Scientist: The target is a bacterial iron-only hydrogenase system regulator: MRRIAVIGAILEKPGVSQKAFNDTISSFKGIVKGRMGIPVAEEDLAVISITLQGDLDEINALTGKLGNLPGVTVRTAVSSDLKAGGA

The starting nanobody, numbered sequentially along its chain, is: QVQLQESGGGLVQPGGSLRLSCAASGFTVGDYFMSWVRQAPGEGREWVSYIYSDTTKTYYARSVKGRFTIARDNVKNTLYLLMDSLKSDDTAVYYCARQGVDEETNEIEIHWGQGTQVTVSS

Predicted complex (target, then binder):
Amino acid sequence: MRRIAVIGAILEKPGVSQKAFNDTISSFKGIVKGRMGIPVAEEDLAVISITLQGDLDEINALTGKLGNLPGVTVRTAVSSDLKAGGA
Amino acid sequence: QVQLQESGGGLVQPGGSLRLSCAASGFTVGDYFMSWVRQAPGEGREWVSYIYSDTTKTYYARSVKGRFTIARDNVKNTLYLLMDSLKSDDTAVYYCARQGVDEETNEIEIHWGQGTQVTVSS
């Protein structure tokens, strides 16, 4: 069953982990529906949101791999249900 | 109550083998995304391996691929990490982890075990 999810990520000192972060997302591009990033250069931070649609195991794998990167904090919200079209 | 208890760590010579176990209670290991994560002294955590729910699909970090095997036994409700050809760089505390959706918050939550020490020394 497919799910909709959003990963909210904060990257501290993003030059350290940003390449690995981007490479990791690229390896899961089959579930990535969109992303947005806002640099906060004066604080040496980046804030990235990633919208996902796909199998829950893939969402879990991406969440875990991103959260293990140095300086990266993630939280992932997952929809309770996906419904096919309207009534 | 979700509980994870690792065991099977110890001291081993380079080239040796170990089998880590993670006994689970409060849930069925076959229903969840499960993983092994290690942390060496003074280092960040490294994701070593994971196994998908309801499948045999697995992943290994390049540093351990071909040497480590993740497996689960649904009858004993236990996750395993079989480690062969151990190197000094494998010295770390190894943690078993379960990832799943928390029904109250609709967020992915990770439950960790207490860890088991693996020391590889010549």
């Amino acid at each position: 069953m497919r799910r909709i999810a959003v990963i909210g990520a904060i990257l501290e000192k993003p030059g350290v982990s940003q390449k690995a972060f981007n490479d990791t997302i690229s390896s899961f591009k089959g579930i990535v529906k969109g992303r947005m990033g806002i640099p906060v250069a004066e604080e040496d931070l980046a804030v990235i949101s990633i919208t996902l649609q796909g199998d829950l195991d893939e969402i879990n794998a991406l969440t875990g791999k991103l959260g293990n990167l140095p300086g990266v904090t993630v939280r992932t919200a997952v929809s309770s249900d996906l419904k096919a079209g309207g009534a | 109550q979700v509980q994870l208890q690792e065991s099977g760590g110890g001291l081993v010579q380079p080239g040796g083998s170990l089998r880590l176990s993670c006994a689970a209670s409060g849930f069925t290991v076959g229903d969840y995304f499960m993983s092994w994560v290690r942390q060496a002294p003074g280092e960040g955590r490294e994701w070593v391996s994971y196994i998908y729910s309801d499948t045999t699909k697995t992943y290994y970090a390049r540093s351990v691929k071909g040497r480590f095997t993740i497996a689960r036994d649904n009858v004993k409700n236990t996750l395993y990490l079989l480690m062969d050809s151990l190197k000094s760089d494998d010295t770390a505390v190894y943690y078993c982890a379960r990832q799943g959706v928390d029904e109250e918050t609709n967020e992915i939550e990770i439950h960790w075990g207490q860890g088991t020490q693996v020391t590889v020394s010549s």

Colleague: All structures and binding effects here are predictions from modelled interfaces, not measurements.

Scientist: Suppose I claim that Tyr52→Asn + Gly100→Leu makes this nanobody a better binder. Do you agree?

Colleague: I disagree; it is predicted to bind worse. Tyr52, in CDR2, lies against Asp57 and Glu58 on a target helix and hydrogen-bonds to Glu58, while Gly100 in CDR3 only grazes target Asn60. The variant has no reliable placement. Asparagine may be too short or leucine too bulky, but the effects can't be separated.

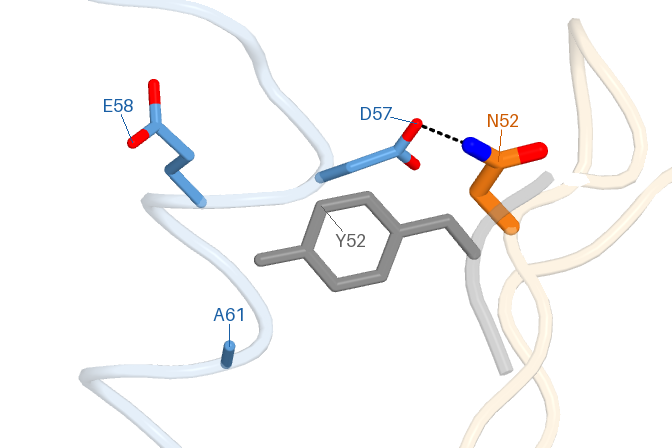
Tyr52→Asn near target Asp57, Glu58 and Ala61, with the old side chain gray, the new one orange and target residues blue. The close-ups each come from a single predicted structure, whose polar contacts are dashed; only those that persist from model to model count as bonds in the text.

Scientist: How would you categorise Tyr50→Leu + Val101→Tyr + Ile108→Pro: affinity-enhancing, reducing or neutral?

Colleague: Strongly affinity-reducing, by prediction. Originally, CDR2's Tyr50 meets target Ala61 and Lys65, while in CDR3, Val101 meets target Leu56 and Val78, and Ile108 forms a backbone hydrogen bond with Thr76 on a target strand. No dependable arrangement emerges afterwards. Proline lacks a backbone NH and could disrupt that pairing, though any of the changes may contribute.

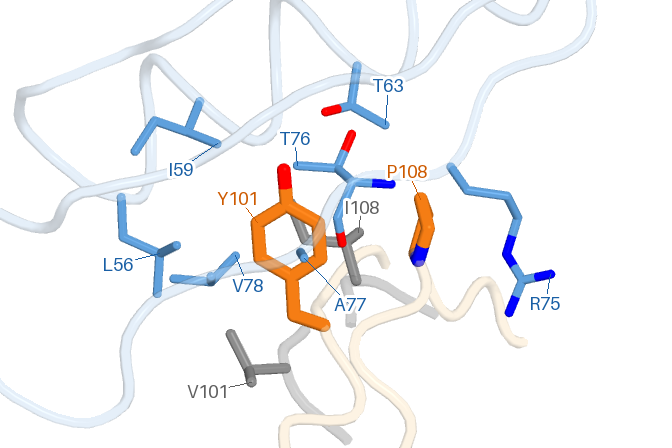
Val101→Tyr and Ile108→Pro, laid onto the earlier design's pose, near target Leu56, Thr76 and Val78.

Scientist: Can you tell me whether Ile108→Thr alone improves affinity?

Colleague: No, predicted affinity drops sharply. The binder's Ile108 nestles between Ile59, Asn60 and Thr63 on the target helix and Thr76 and Val78 on the strand. Threonine keeps the backbone NH and the branching, yet the binding mode becomes uncertain. I infer that this groove needs a larger, more hydrophobic side chain than threonine.

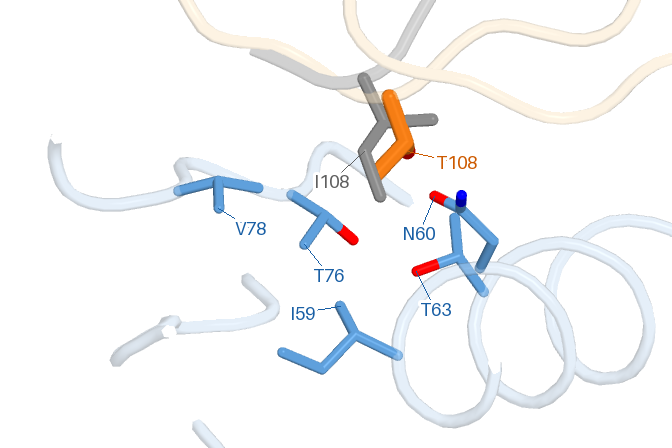
Ile108→Thr among target Ile59, Asn60, Thr63, Thr76 and Val78.

Scientist: Does Phe33→His damage binding?

Colleague: It does; predicted binding suffers badly. Phe33, in CDR1, covers target Asp57, Asn60 and Ala61, and with histidine the nanobody cannot be placed convincingly. Both side chains are flat rings, so histidine's greater polarity may be what suits this patch poorly.

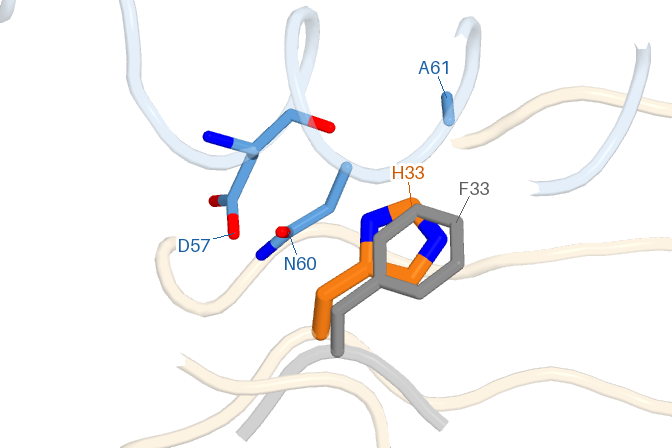
Phe33→His beside target Asp57, Asn60 and Ala61.

Scientist: Agree or disagree: Tyr59→Met + Ile108→Asn beats the best design so far.

Colleague: Disagree; it is expected to bind far worse. The changes remove a CDR2 ring that rests against target Lys65 and put a polar amide where isoleucine fills the groove. The new contacts are unclear. The result fits a need for hydrophobicity at binder position 108, without telling us what methionine does alone.

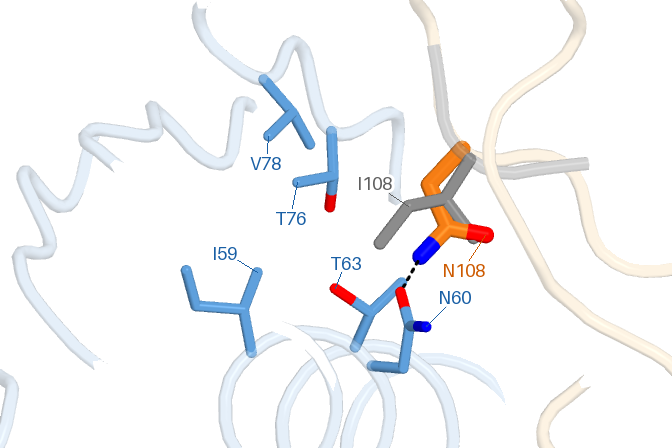
Ile108→Asn with target Ile59, Thr63, Thr76 and Val78.

Scientist: Which category fits Tyr52→His + Val101→Met + Ile108→Gly?

Colleague: Affinity-reducing, by a large predicted margin, and with no trustworthy geometry. Glycine leaves no side chain for the groove and loosens the backbone, a plausible cause. However, the binder's contacts from Tyr52 to target Glu58 and from Val101 to target Leu56 and Val78 may also be disturbed.

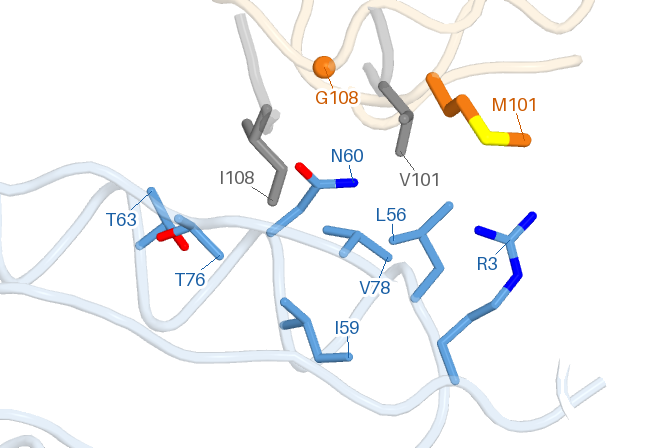
Ile108→Gly and Val101→Met, laid onto the earlier design's pose, near target Leu56, Ile59 and Val78.

Scientist: Would Phe33→His + Tyr59→Asp + Ile108→Thr improve affinity?

Colleague: No, computed affinity falls steeply, and the interface is unresolved. The binder's His33 and Thr108 are each unfavorable alone. Aspartate could in principle pair with target Lys65, the neighbor of the old Tyr59, but it brings no evident rescue.

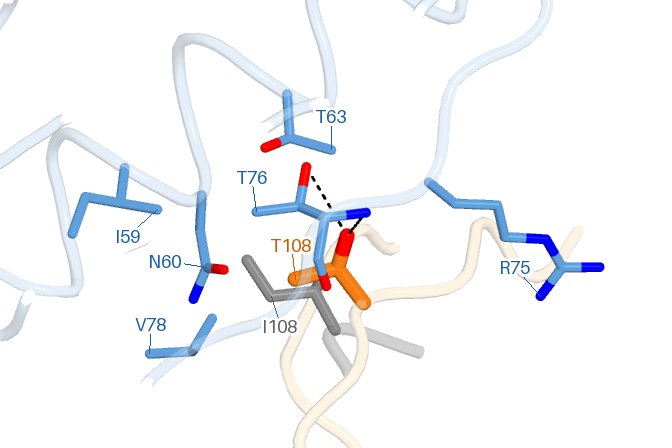
Ile108→Thr near target Ile59, Thr63, Arg75 and Val78.

Scientist: Assess whether Tyr50→Thr + Tyr59→Phe + Glu107→Gln harms binding.

Colleague: It does; modelled binding suffers greatly. Both binder tyrosines touch target Lys65 beforehand, and Glu107 in CDR3 forms a salt bridge with target Arg75. The variant gives up a ring, a hydroxyl and a charge together, and without a credible structure I can't say which matters. The starting design remains the best so far.

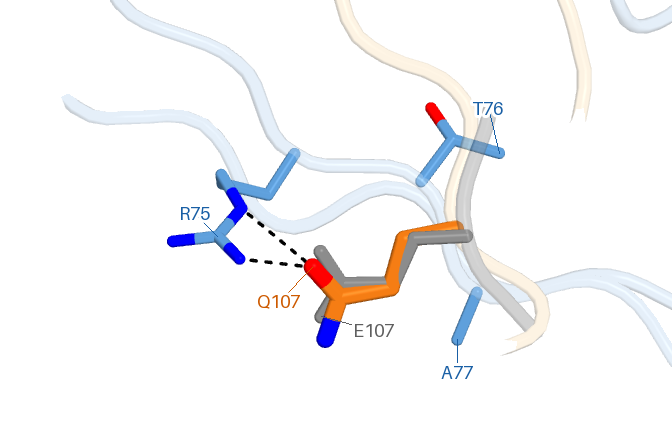
Glu107→Gln beside target Arg75, Thr76 and Ala77.

Scientist: My claim is that Phe33→Leu + Gln99→His + Glu107→Leu binds better. Do you agree?

Colleague: I agree; it is predicted to bind better, and all three changes carry forward. Leu33 keeps phenylalanine's contacts with target Asn60 and Ala61, though not Asp57. In CDR3, His99 leans against target Asn60, where glutamine hydrogen-bonds to the backbone. Leu107 trades the Arg75 salt bridge and Thr76 contact for target Ala77. Nonpolar contact may pay better here than polar bonds that compete with water, but no single change can take the credit.

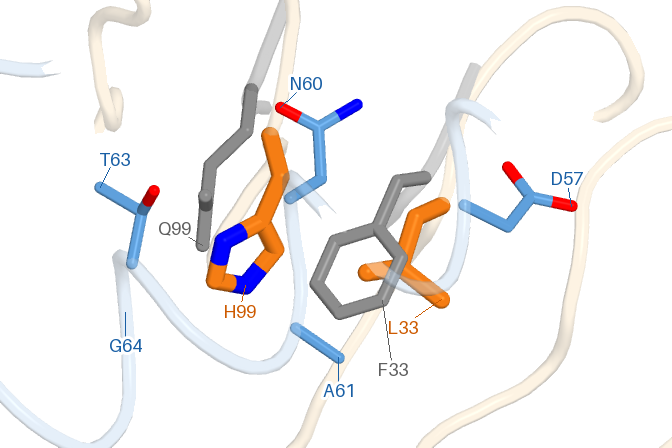
Phe33→Leu and Gln99→His near target Asp57, Asn60, Ala61 and Gly64.

Scientist: Is Thr58→Ser affinity-enhancing, reducing or neutral?

Colleague: Affinity-enhancing in the prediction, so it joins the best design so far. This CDR2 residue loses a methyl group, but neither version keeps in touch with the target. The contacts don't explain the gain.

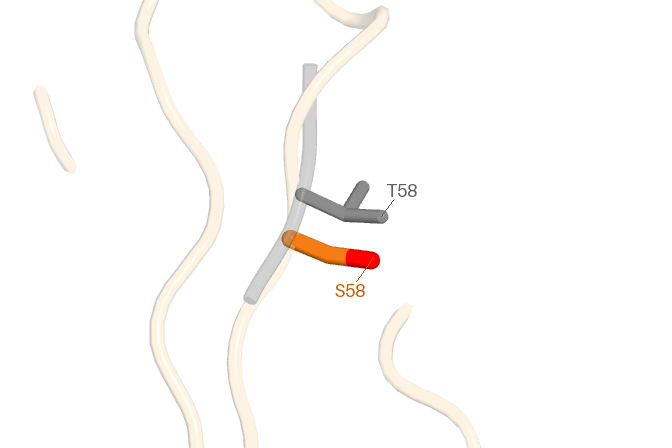
Thr58→Ser, with no target residue close enough to be drawn.

Scientist: Could you tell me whether Tyr52→Trp + Ser53→Asn + Ile108→Tyr raises affinity?

Colleague: No, expected affinity drops a long way, and no clear binding mode remains. All three side chains grow. Tyrosine may overfill the groove that holds Ile108, while the CDR2 changes could upset the hydrogen bonds from Tyr52 to target Glu58 and from Ser53 to target Asp57.

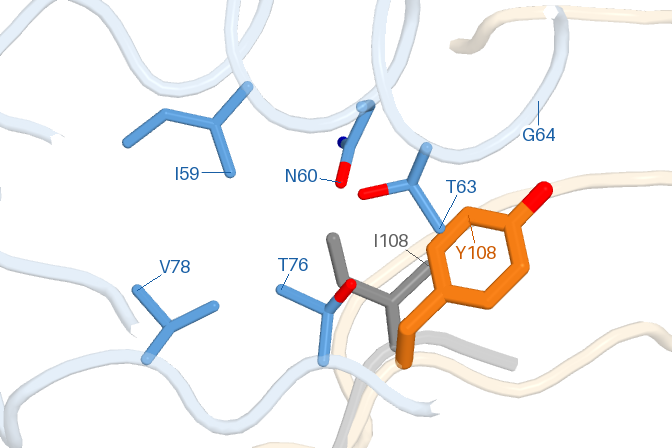
Ile108→Tyr among target Ile59, Asn60, Thr63 and Val78.

Scientist: Is Ser53→His + Leu107→Ser damaging?

Colleague: It is; predicted binding suffers severely. His53 preserves the hydrogen bonds to target Asp57 and presses against it, as Leu33 now does too. Ser107, however, only brushes target Thr76 and Ala77. Losing leucine's nonpolar contact is a reasonable explanation, although histidine could carry a cost that the contacts don't reveal.

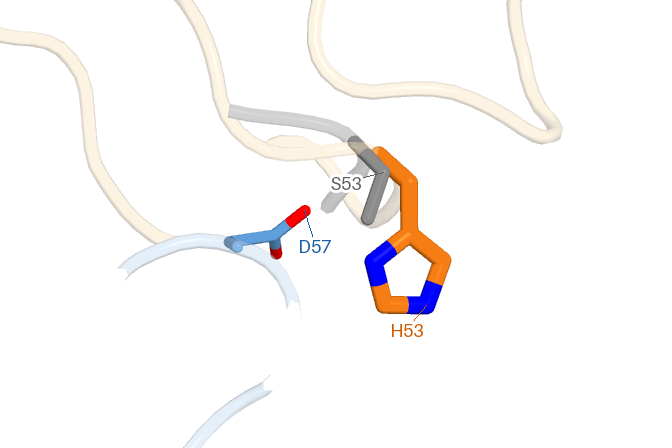
Ser53→His beside target Asp57.

Scientist: Gly30→Asn + His99→Asn + Leu107→Ile outperforms the best design so far: agree or disagree?

Colleague: Disagree; it is computed to bind worse. Position 30, in CDR1, makes no lasting target contact either way. Asn99 adds a hydrogen bond to the backbone of target Asn60, Ile107 reaches target Thr76 as well as Ala77, and Leu33 picks up target Asp57. Those apparent gains leave the decline unexplained.

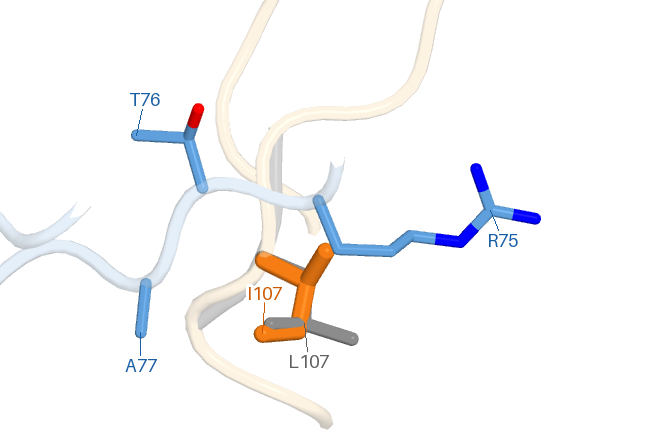
Leu107→Ile near target Arg75, Thr76 and Ala77.

Scientist: How would you classify His99→Gln + Leu107→Glu, which restores two starting residues?

Colleague: As strongly affinity-reducing in the model. Gln99 hydrogen-bonds to target Asn60, Glu107 regains target Arg75, and framework Arg45 bonds to target Asn68. Yet leucine's contact with target Ala77 disappears, as does Tyr50's with target Lys65. This suggests that His99, Leu107 or both are worth more here than the recovered polar bonds.

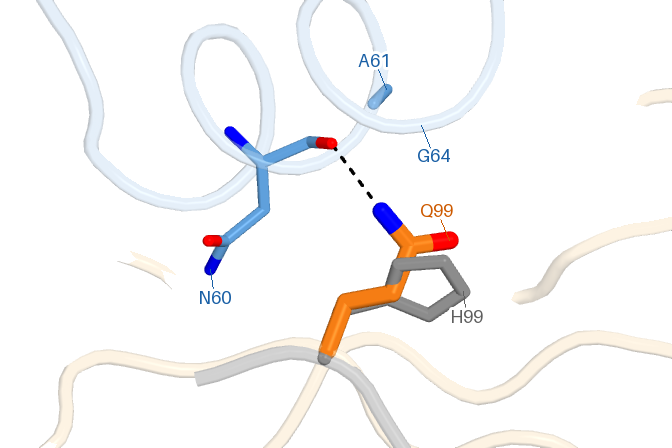
His99→Gln beside target Asn60, Ala61 and Gly64.

Scientist: Does Tyr52→Trp by itself improve affinity?

Colleague: No, predicted affinity drops heavily. Tryptophan still lies against target Asp57 and Glu58 but loses the hydrogen bond to Glu58. Leu33 gains contact with target Asp57 and Tyr50 bonds to the backbone of target Ala61, without compensating. The acidic patch seems to want a well-placed hydrogen-bond donor more than a bigger ring.

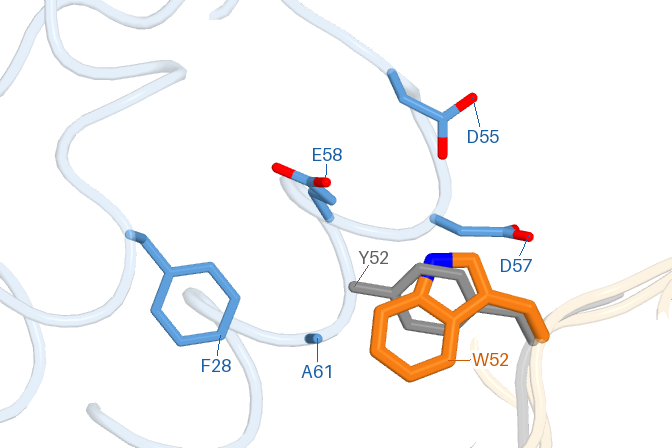
Tyr52→Trp near target Asp55, Asp57 and Glu58.

Scientist: Would Tyr50→Phe + Leu107→Tyr hurt binding?

Colleague: It wouldn't; predicted binding is about the same. Phe50 still meets target Ala61 and Lys65, suggesting the hydroxyl is dispensable. Tyr107 spreads over target Arg75, Thr76 and Ala77, binder Glu109 gains a salt bridge to Arg75, and Leu33 touches target Asp57. With no clear net benefit, neither change is kept.

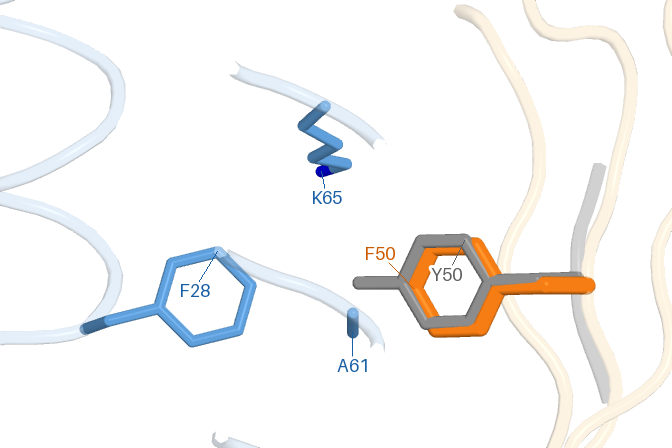
Tyr50→Phe with target Phe28, Ala61 and Lys65.

Scientist: Suppose I say Tyr52→Arg + Thr56→Asp gives a better binder. Agreed?

Colleague: Agreed; it is predicted to bind better and becomes the best design so far. Arg52 exchanges tyrosine's bond to target Glu58 for salt bridges with target Asp55 and Asp57. Binder Arg45 gains hydrogen bonds to target Asn68 and the Gly67 backbone, and Leu33 shifts from target Asn60 to Asp57. Charge pairing is a likely reason, though Asp56 in CDR2, which like the old threonine has no stable target contact, could help indirectly.

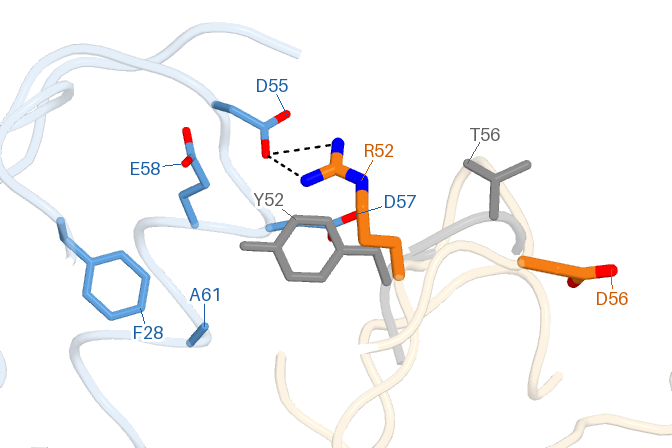
Tyr52→Arg and Thr56→Asp with target Asp55, Asp57 and Glu58.

Scientist: Where does Arg52→Ile fall: enhancing, reducing or neutral?

Colleague: Reducing, with a large predicted loss. Isoleucine still touches target Asp57 but cannot form the salt bridges. The binder's Asp54 no longer sits close to the like charges of target Asp55 and Asp57, yet that relief is not enough. This single change supports the idea that arginine's charged tip matters.

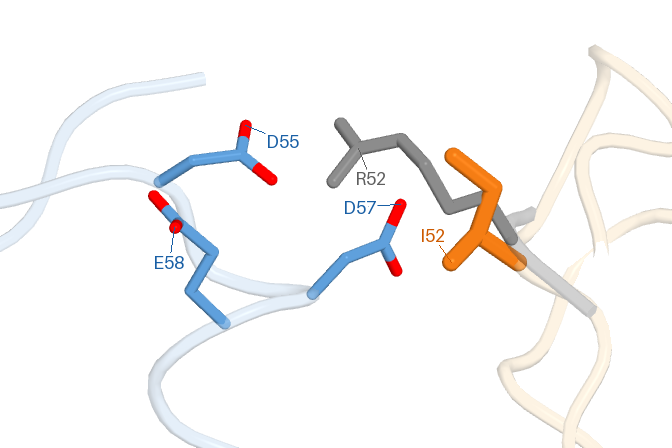
Arg52→Ile beside target Asp55, Asp57 and Glu58.

Scientist: Can you say whether Leu33→Phe + Arg52→Gly improves affinity?

Colleague: No, modelled affinity drops. Gly52 hardly reaches target Asp57, the salt bridges vanish, and Tyr50 loses target Lys65. Meanwhile, Phe33 adds contact with target Asn60, and binder Asp54 bonds to the backbone of target Met1. Those gains might be why the loss is milder than with isoleucine, but the changes aren't separated.

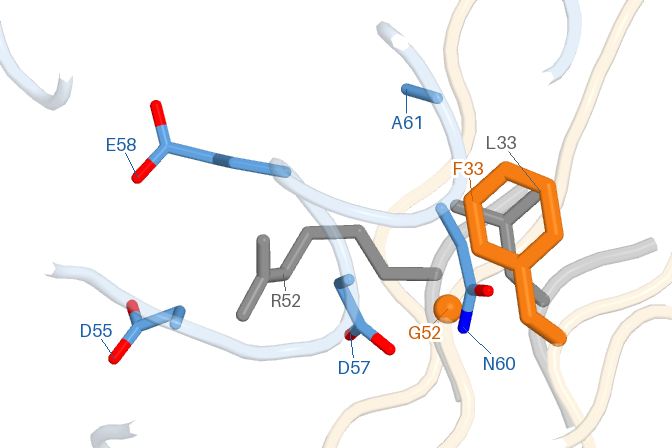
Leu33→Phe and Arg52→Gly near target Asp55, Asp57, Asn60 and Ala61.

Scientist: Which design comes out best overall?

Colleague: The one carrying Phe33→Leu + Tyr52→Arg + Thr56→Asp + Thr58→Ser + Gln99→His + Glu107→Leu, predicted to bind far better than the start, with a confidently modelled interface: QVQLQESGGGLVQPGGSLRLSCAASGFTVGDYLMSWVRQAPGEGREWVSYIRSDTDKSYYARSVKGRFTIARDNVKNTLYLLMDSLKSDDTAVYYCARHGVDEETNLIEIHWGQGTQVTVSS

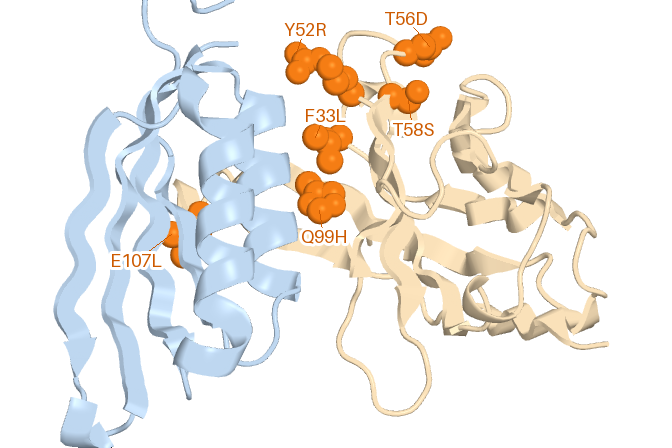
The whole final complex, with the target pale blue, the binder pale orange and side chains that differ from the start as orange spheres.

Scientist: So what does this target want from a binder?

Colleague: The predictions favor a CDR3 that pairs with the target strand, through backbone bonds from Asn106 to target Val78 and from Ile108 to target Thr76, with the isoleucine filling the groove between strand and helix. Around it, they favor nonpolar contact from Val101 to target Leu56 and Val78 and from Leu107 to target Ala77, along with His99 against target Asn60, although those positions change only in combinations.

Along the helix, they favor leucine or phenylalanine at binder position 33, and accept tyrosine or phenylalanine at 50. For target Asp55 and Asp57, they favor a long, positive arginine at 52, with Ser53 hydrogen-bonding alongside. The binder's Ser58 is also preferred, for reasons the contacts don't show.

The predictions argue against threonine at 108, and every other replacement tried there belongs to a much poorer variant too. They also disfavor histidine at 33, tryptophan or isoleucine at 52, and the combinations that swap Leu107 for a polar residue. An added hydrogen bond or salt bridge is not enough reason to keep a change, since several variants gain one and are still predicted to bind worse.